# Minibinder mutations at a helical face of a DUSAM domain

A tyrosine flanked by aspartates marked one end of the site on the target, a DUSAM domain-containing protein from Archangiaceae. All structures and outcomes below are a structural model's predictions, unverified by experiment.

Target: MNEPHDWDKVLGLYARLERNEAIEPNADVHALCRRVARDVAISDDDAERALLTTQGTETLVREMRRRIFEGSRRLSRAFAESDRRKKSGDVAGAREVLEGVLAVEIVPLYRQHATTMLDYVDDPED

Starting binder: DEDEEEEFTEEEIAELEDLLKYAKQAKDRKSKKEVIRIIVKLFEKYPGKFGLWIFVQEIFKLLKN

Folding the sequences together gives this model.
Amino acid sequence: MNEPHDWDKVLGLYARLERNEAIEPNADVHALCRRVARDVAISDDDAERALLTTQGTETLVREMRRRIFEGSRRLSRAFAESDRRKKSGDVAGAREVLEGVLAVEIVPLYRQHATTMLDYVDDPED
Amino acid sequence: DEDEEEEFTEEEIAELEDLLKYAKQAKDRKSKKEVIRIIVKLFEKYPGKFGLWIFVQEIFKLLKN
């Protein structure tokens, strides 16, 4: 954990935008944006088009942050609610909550997290 | 949620790193279920902290192995 995660770097760019500060259009920023765009299911074509202009880059950073943030909130709420239902004996409901994430989530990493939790949802409480 | 962009303290980072170490040792399904239980408790304790999801990402990779 010696370097900031790519998503932390994008949140840093977003924080600059909240302070009304420009994002410098350098090669490192563009490479970061391309990587994170893929992480959050933004097509290579859309990312490249956005990066042609300062305004497009800012829009891209805001959209990447939105997908990262909303997906995090969605998973957090789903995991807590699924666990609550499982502890009350409602395993079918716990499964439905996790499947509900997969019905709307497009970010591959968040989908993998939901799928992993689904693999364990039927296991008995210890 | 008001907590989602808060930074973790050094003490909280140390706790997350201890969980990662424990997760690296979880080789059977029973141990992996215990790691999952701890992850759920972390989400209850730190609802919406974005850094938690990044850190837990590494743990989920270990659970799939």

Each variant was compared with the reference, the best design up to that point, and its mutations were discarded unless stated. Mutated residues belong to the binder and their contact partners to the target. Because mutations came in groups, individual contributions are inferred.

## The Tyr120 end and the helical face

The first variant had isoleucine in place of Arg29, which had contacted Asp119, Tyr120 and Asp123, and tyrosine in place of Phe60, which had rested on Phe79, His113 and Met117. Predicted affinity was lower. The model could not place this binder reliably, leaving the cause uncertain.

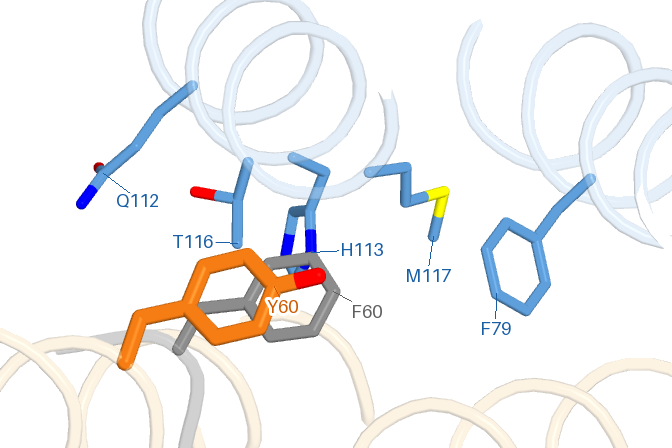
Tyrosine in place of Phe60 near Phe79, His113 and Met117, with the old side chain gray, the new one orange and target residues blue. Dashes in these pictures mark polar contacts in a single prediction; the text follows the consensus of the predictions, so the two can differ.

Next came glycine in place of Asp1, which lacked a steady partner, and glutamine in place of Arg29, salt-bridged to Asp119 and Asp123. The prediction hardly moved. Gln29 only grazed Tyr120 and Asp123, suggesting that those salt bridges contributed little.

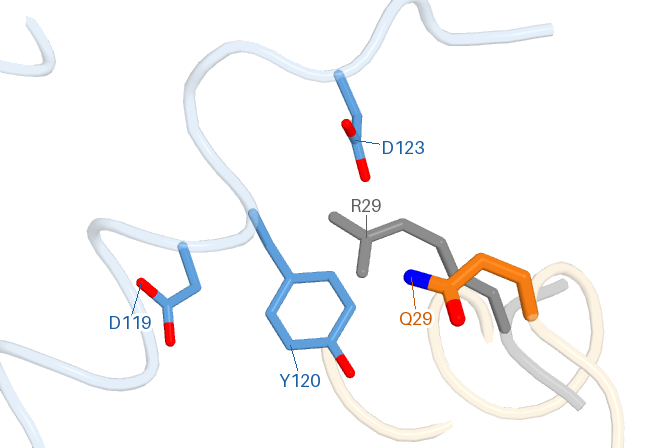
Glutamine in place of Arg29, with target Asp119, Tyr120 and Asp123.

Methionine in place of Glu4, which had brushed Phe69 and Arg73, was paired with phenylalanine in place of Gln57, which lay against Leu109. Predicted affinity was similar. Met4 skimmed Arg65, and Phe57 still met Leu109, apparently gaining little from its ring.

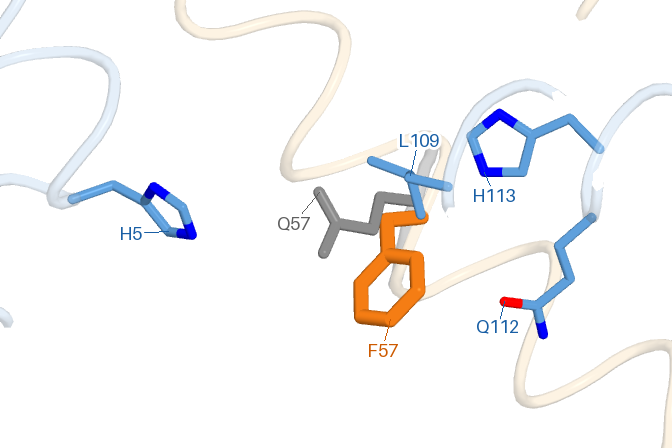
Phenylalanine in place of Gln57, with target Leu109 and His113.

## The surface around Ile68 and Ser72

Another variant carried aspartate in place of Glu44, close to the like-charged Asp83, and tryptophan in place of Phe50, which had covered Trp7, Leu11 and Ile68. It came out level in the prediction. Asp44 just reached Ala80. Trp50 added Phe69 and a hydrogen bond to Asp8, so extra reach there seemed unrewarded.

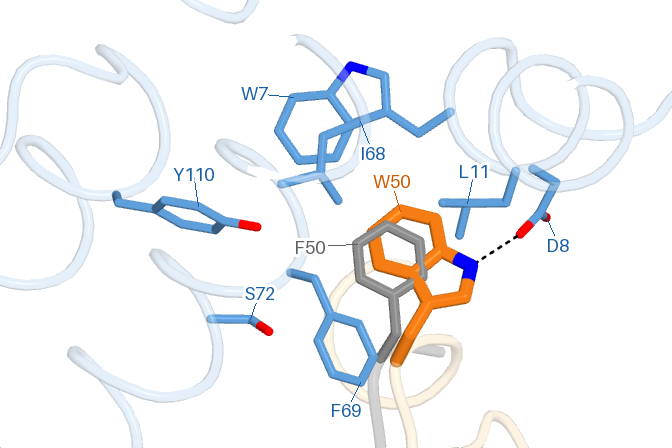
Tryptophan in place of Phe50, with target Trp7, Asp8, Leu11, Ile68 and Phe69.

Valine in place of Phe43, which had leaned on Phe79, accompanied proline in place of Phe50, beside Trp7, Leu11 and Ile68. Predicted affinity was much higher, and this became the reference. Val43 met Ser76 and Phe79, while Pro50 sat against Ile68, Phe69 and Ser72. New hydrogen bonds joined the backbones of binder Gly48 and Trp53 to target Ser72 and His113, respectively. The smaller side chains probably let the binder settle closer, and proline suits the start of a helix.

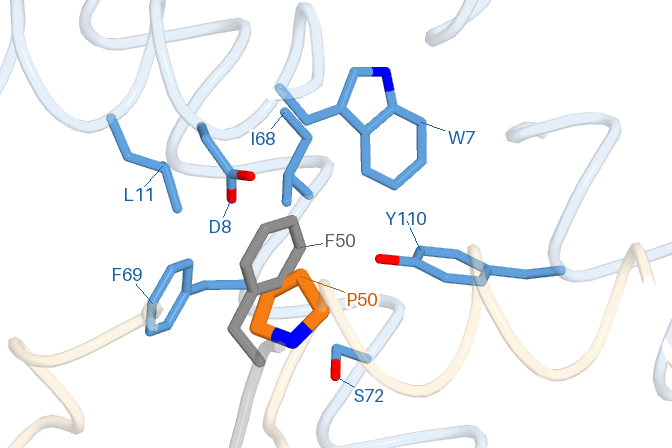
Proline in place of Phe50, with target Trp7, Ile68, Phe69 and Ser72.

## The Trp7 and Met117 flanks

Lysine was tried in place of both Ile54, which had packed against His5 and Trp7, and Leu63, at the fringe of Tyr120. The variant was expected to be a much weaker binder. Lys63 stayed peripheral, Lys54 scarcely reached His5, and binder Arg29 and Lys33 lost their packing against Tyr120. A charged side chain probably suited the aromatic patch poorly.

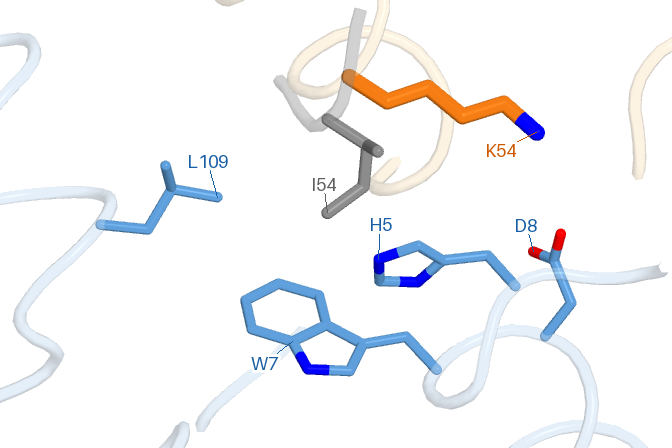
Lysine in place of Ile54, with target His5 and Trp7.

Aspartate in place of Glu2, salt-bridged to Arg65, came with leucine in place of Ile36, which had touched Met117 and Tyr120. This variant came out behind in the prediction. The shorter Asp2 lost its partner, while Leu36 kept both. Either the missing salt bridge or leucine's different branching could explain the decline.

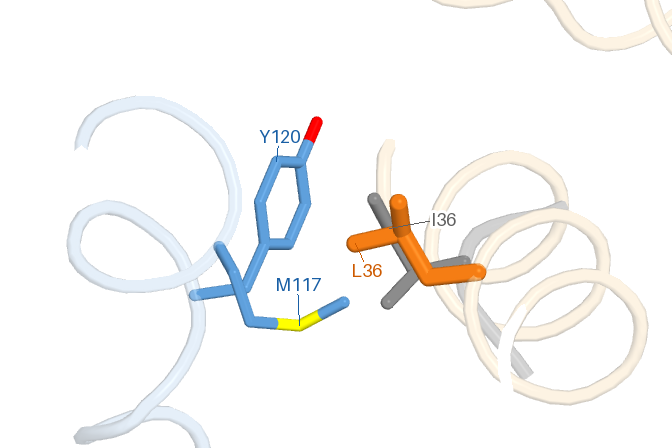
Leucine in place of Ile36, with target Met117 and Tyr120.

The next variant combined lysine in place of Glu44, near Asp83; leucine in place of Ile54, against His5 and Trp7; and alanine in place of Leu62, which had no lasting contact. Predicted affinity was higher, and all three were carried forward. Lys44 packed against Ala80 and formed a salt bridge with Asp83, Leu54 kept its partners, and Ala62 made no steady contact. Turning repulsion into attraction was the likeliest explanation.

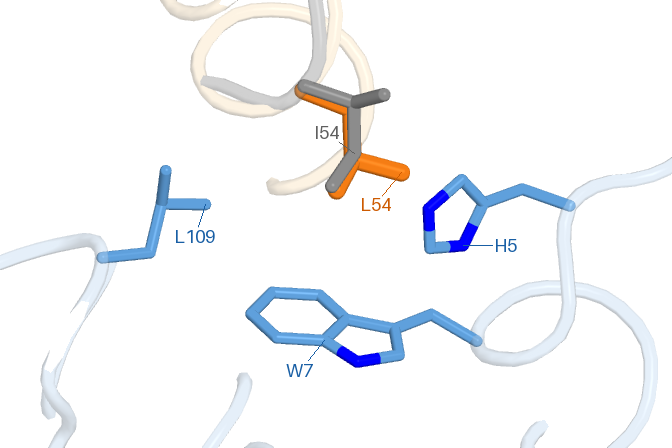
Leucine in place of Ile54, with target His5 and Trp7.

Asparagine in place of Arg29 was combined with methionine in place of Ile36 and tyrosine in place of Phe60. The old residues had engaged Asp119, Tyr120 and Asp123; Met117 and Tyr120; and His113 and Thr116, respectively. The variant fell far behind in the prediction. Asn29 only brushed Asp123, Met36 traded Met117 for Thr116, and Tyr60 hydrogen-bonded to His113. Binder Lys32 and Lys33 left Tyr120, so the longer residue at 36 or the added hydroxyl may have disturbed the fit.

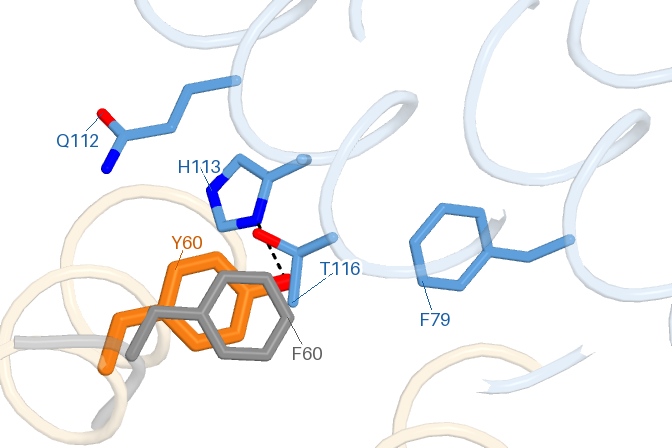
Tyrosine in place of Phe60, with target His113 and Thr116.

## The centre of the site

Tyrosine in place of Lys33, which had contacted Tyr120, Asp123, Pro124 and Asp126, accompanied glutamine in place of Trp53, which had hydrogen-bonded to Ser72 and His113 amid Leu75, Ser76, Phe79 and Tyr110. Predicted affinity was essentially unchanged. Gln53 retained Leu75, Tyr110 and a hydrogen bond to His113, while Tyr33 gained hydrogen bonds to Lys86 and Glu125. Gains may have offset losses.

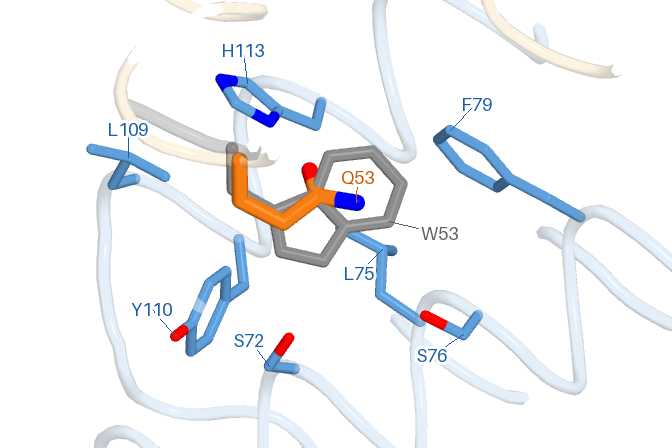
Glutamine in place of Trp53, with target Ser72, Leu75, Tyr110 and His113.

Glutamine in place of Pro50, threonine in place of Leu54 and serine in place of Val56 altered residues that had touched Ile68, Phe69 and Ser72; His5 and Trp7; and His113, respectively. A much weaker binder was expected. Thr54 kept its partners, and Gln50 and Ser56 hydrogen-bonded to Asp8 and His113, but binder Lys49 and Trp53 each lost a hydrogen bond with Ser72. The new polar contacts apparently could not compensate for poorer nonpolar packing.

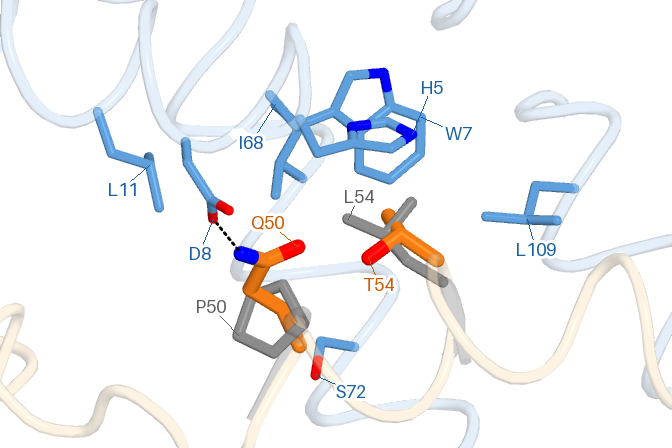
Glutamine in place of Pro50 and threonine in place of Leu54, with target His5, Trp7, Asp8, Ile68 and Ser72.

Aspartate in place of Gly48, whose backbone had bonded to Ser72 and Ser76, was paired with isoleucine in place of Pro50, against Ile68, Phe69 and Ser72. Predicted affinity was far lower. Asp48 formed a salt bridge with Arg73 and Ile50 reached Leu11, but binder residues 48, 49 and 53 lost hydrogen bonds to Ser72. The turn's close approach probably depended on glycine, proline or both.

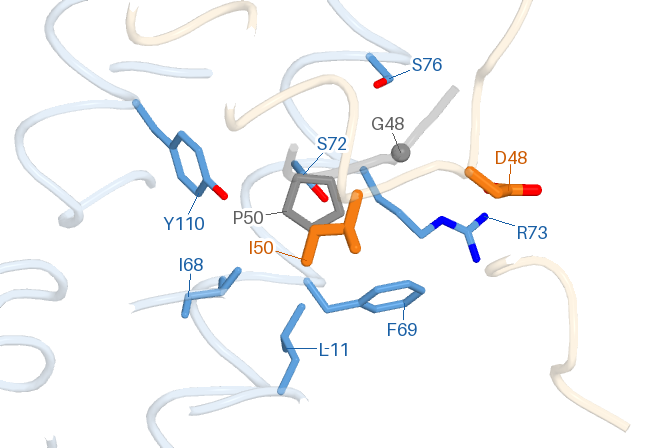
Isoleucine in place of Pro50 and aspartate in place of Gly48, with target Leu11, Ile68, Ser72 and Arg73.

## Around Tyr120, Thr116 and Arg65

Aspartate in place of Glu6, near Asp8 and Leu11, joined glutamate in place of Arg29 and arginine in place of Lys33, both formerly against Tyr120 and nearby aspartates. The prediction showed no clear difference. Asp6 kept its neighbours, Arg33 preserved the salt bridge to Asp126, and Glu29 disengaged, again suggesting that Arg29 was dispensable.

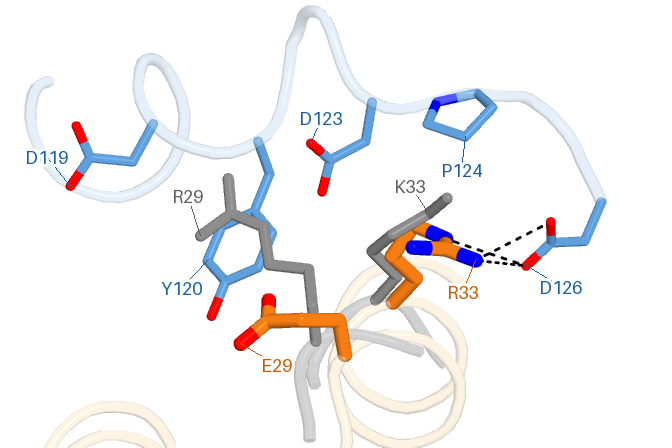
Arginine in place of Lys33 and glutamate in place of Arg29, with target Asp119, Tyr120, Asp123 and Asp126.

Valine in place of Ile36, against Met117 and Tyr120, came with glutamate in place of Gly51, which had no stable partner. The variant came out ahead in the prediction and became the reference. Val36 kept both contacts and Glu51 found none, while binder Glu4 gained packing on Phe69 and a salt bridge with Arg73. The contacts at the mutated positions did not explain the gain, although replacing glycine may have steadied the helix.

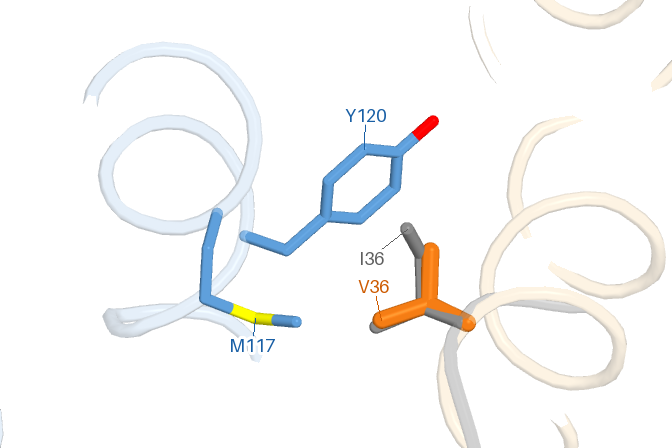
Valine in place of Ile36, with target Met117 and Tyr120.

Histidine in place of Lys33, which had spanned Tyr120, Asp123, Pro124 and Asp126, was tried with arginine in place of Gln57, beside Leu109. Expected binding strength stayed about the same. His33 kept Tyr120 and Asp123 without the salt bridge, and Arg57 added a hydrogen bond to His5. Both positions appeared tolerant.

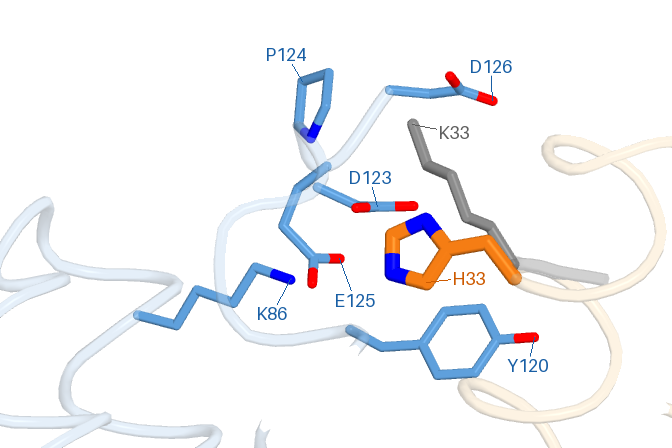
Histidine in place of Lys33, with target Tyr120, Asp123 and Asp126.

Leucine in place of Glu5, which had paired with Arg65 and touched Phe69, accompanied histidine in place of Phe60, against His113 and Thr116. This was expected to be a far weaker binder. Leu5 shifted to Leu11, binder Glu4 lost Phe69 and Arg73, and His60 hydrogen-bonded to His113. The lost salt bridges, the more polar ring or both may have been responsible.

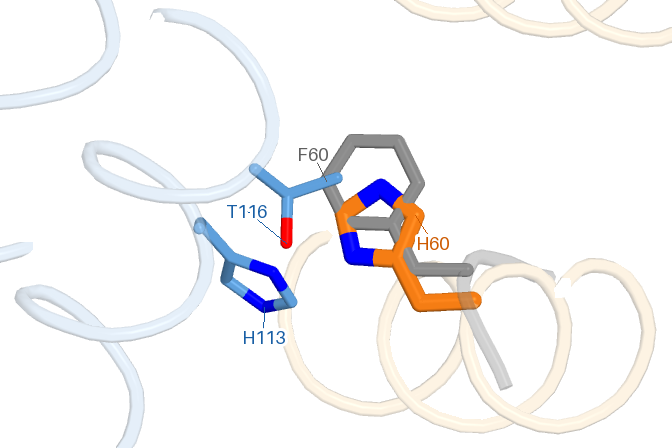
Histidine in place of Phe60, with target His113 and Thr116.

## The interface as a whole

The best design carried Val36, Val43, Lys44, Pro50, Glu51, Leu54 and Ala62. Its predicted affinity was much higher than that of the starting binder, with a confidently modelled interface.

Final binder: DEDEEEEFTEEEIAELEDLLKYAKQAKDRKSKKEVVRIIVKLVKKYPGKPELWLFVQEIFKALKN

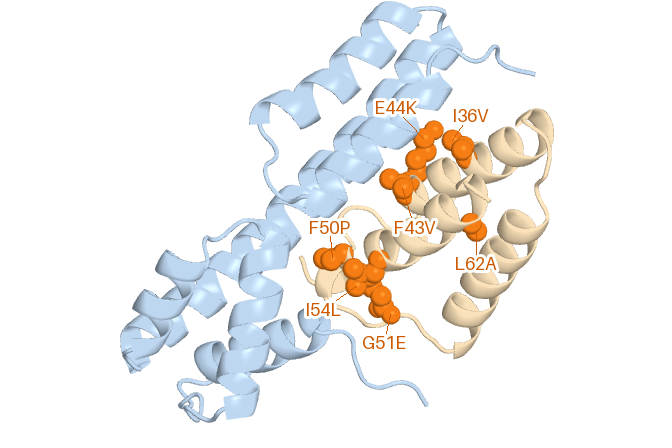
The final complex, with the target pale blue, the binder pale orange and side chains differing from the start as orange spheres.

The predictions favored a close approach to target Ser72 and Ser76, with binder Gly48, Pro50 and a compact Val43. They favored nonpolar binder residues at 54 against His5 and Trp7, at 56 and 60 against His113, and, preferably valine, at 36 against Met117 and Tyr120. Binder Lys44 complemented Asp83, and glutamates in the binder's amino-terminal loop complemented Arg65 and Arg73.

Binder positions 29, 33 and 57 tolerated varied side chains, and even the central Trp53 could be exchanged for glutamine alongside Tyr33. The predictions argued against disturbing the glycine and proline at the turn, or putting polar groups at 54, 56 or 60, even where they offered a new hydrogen bond.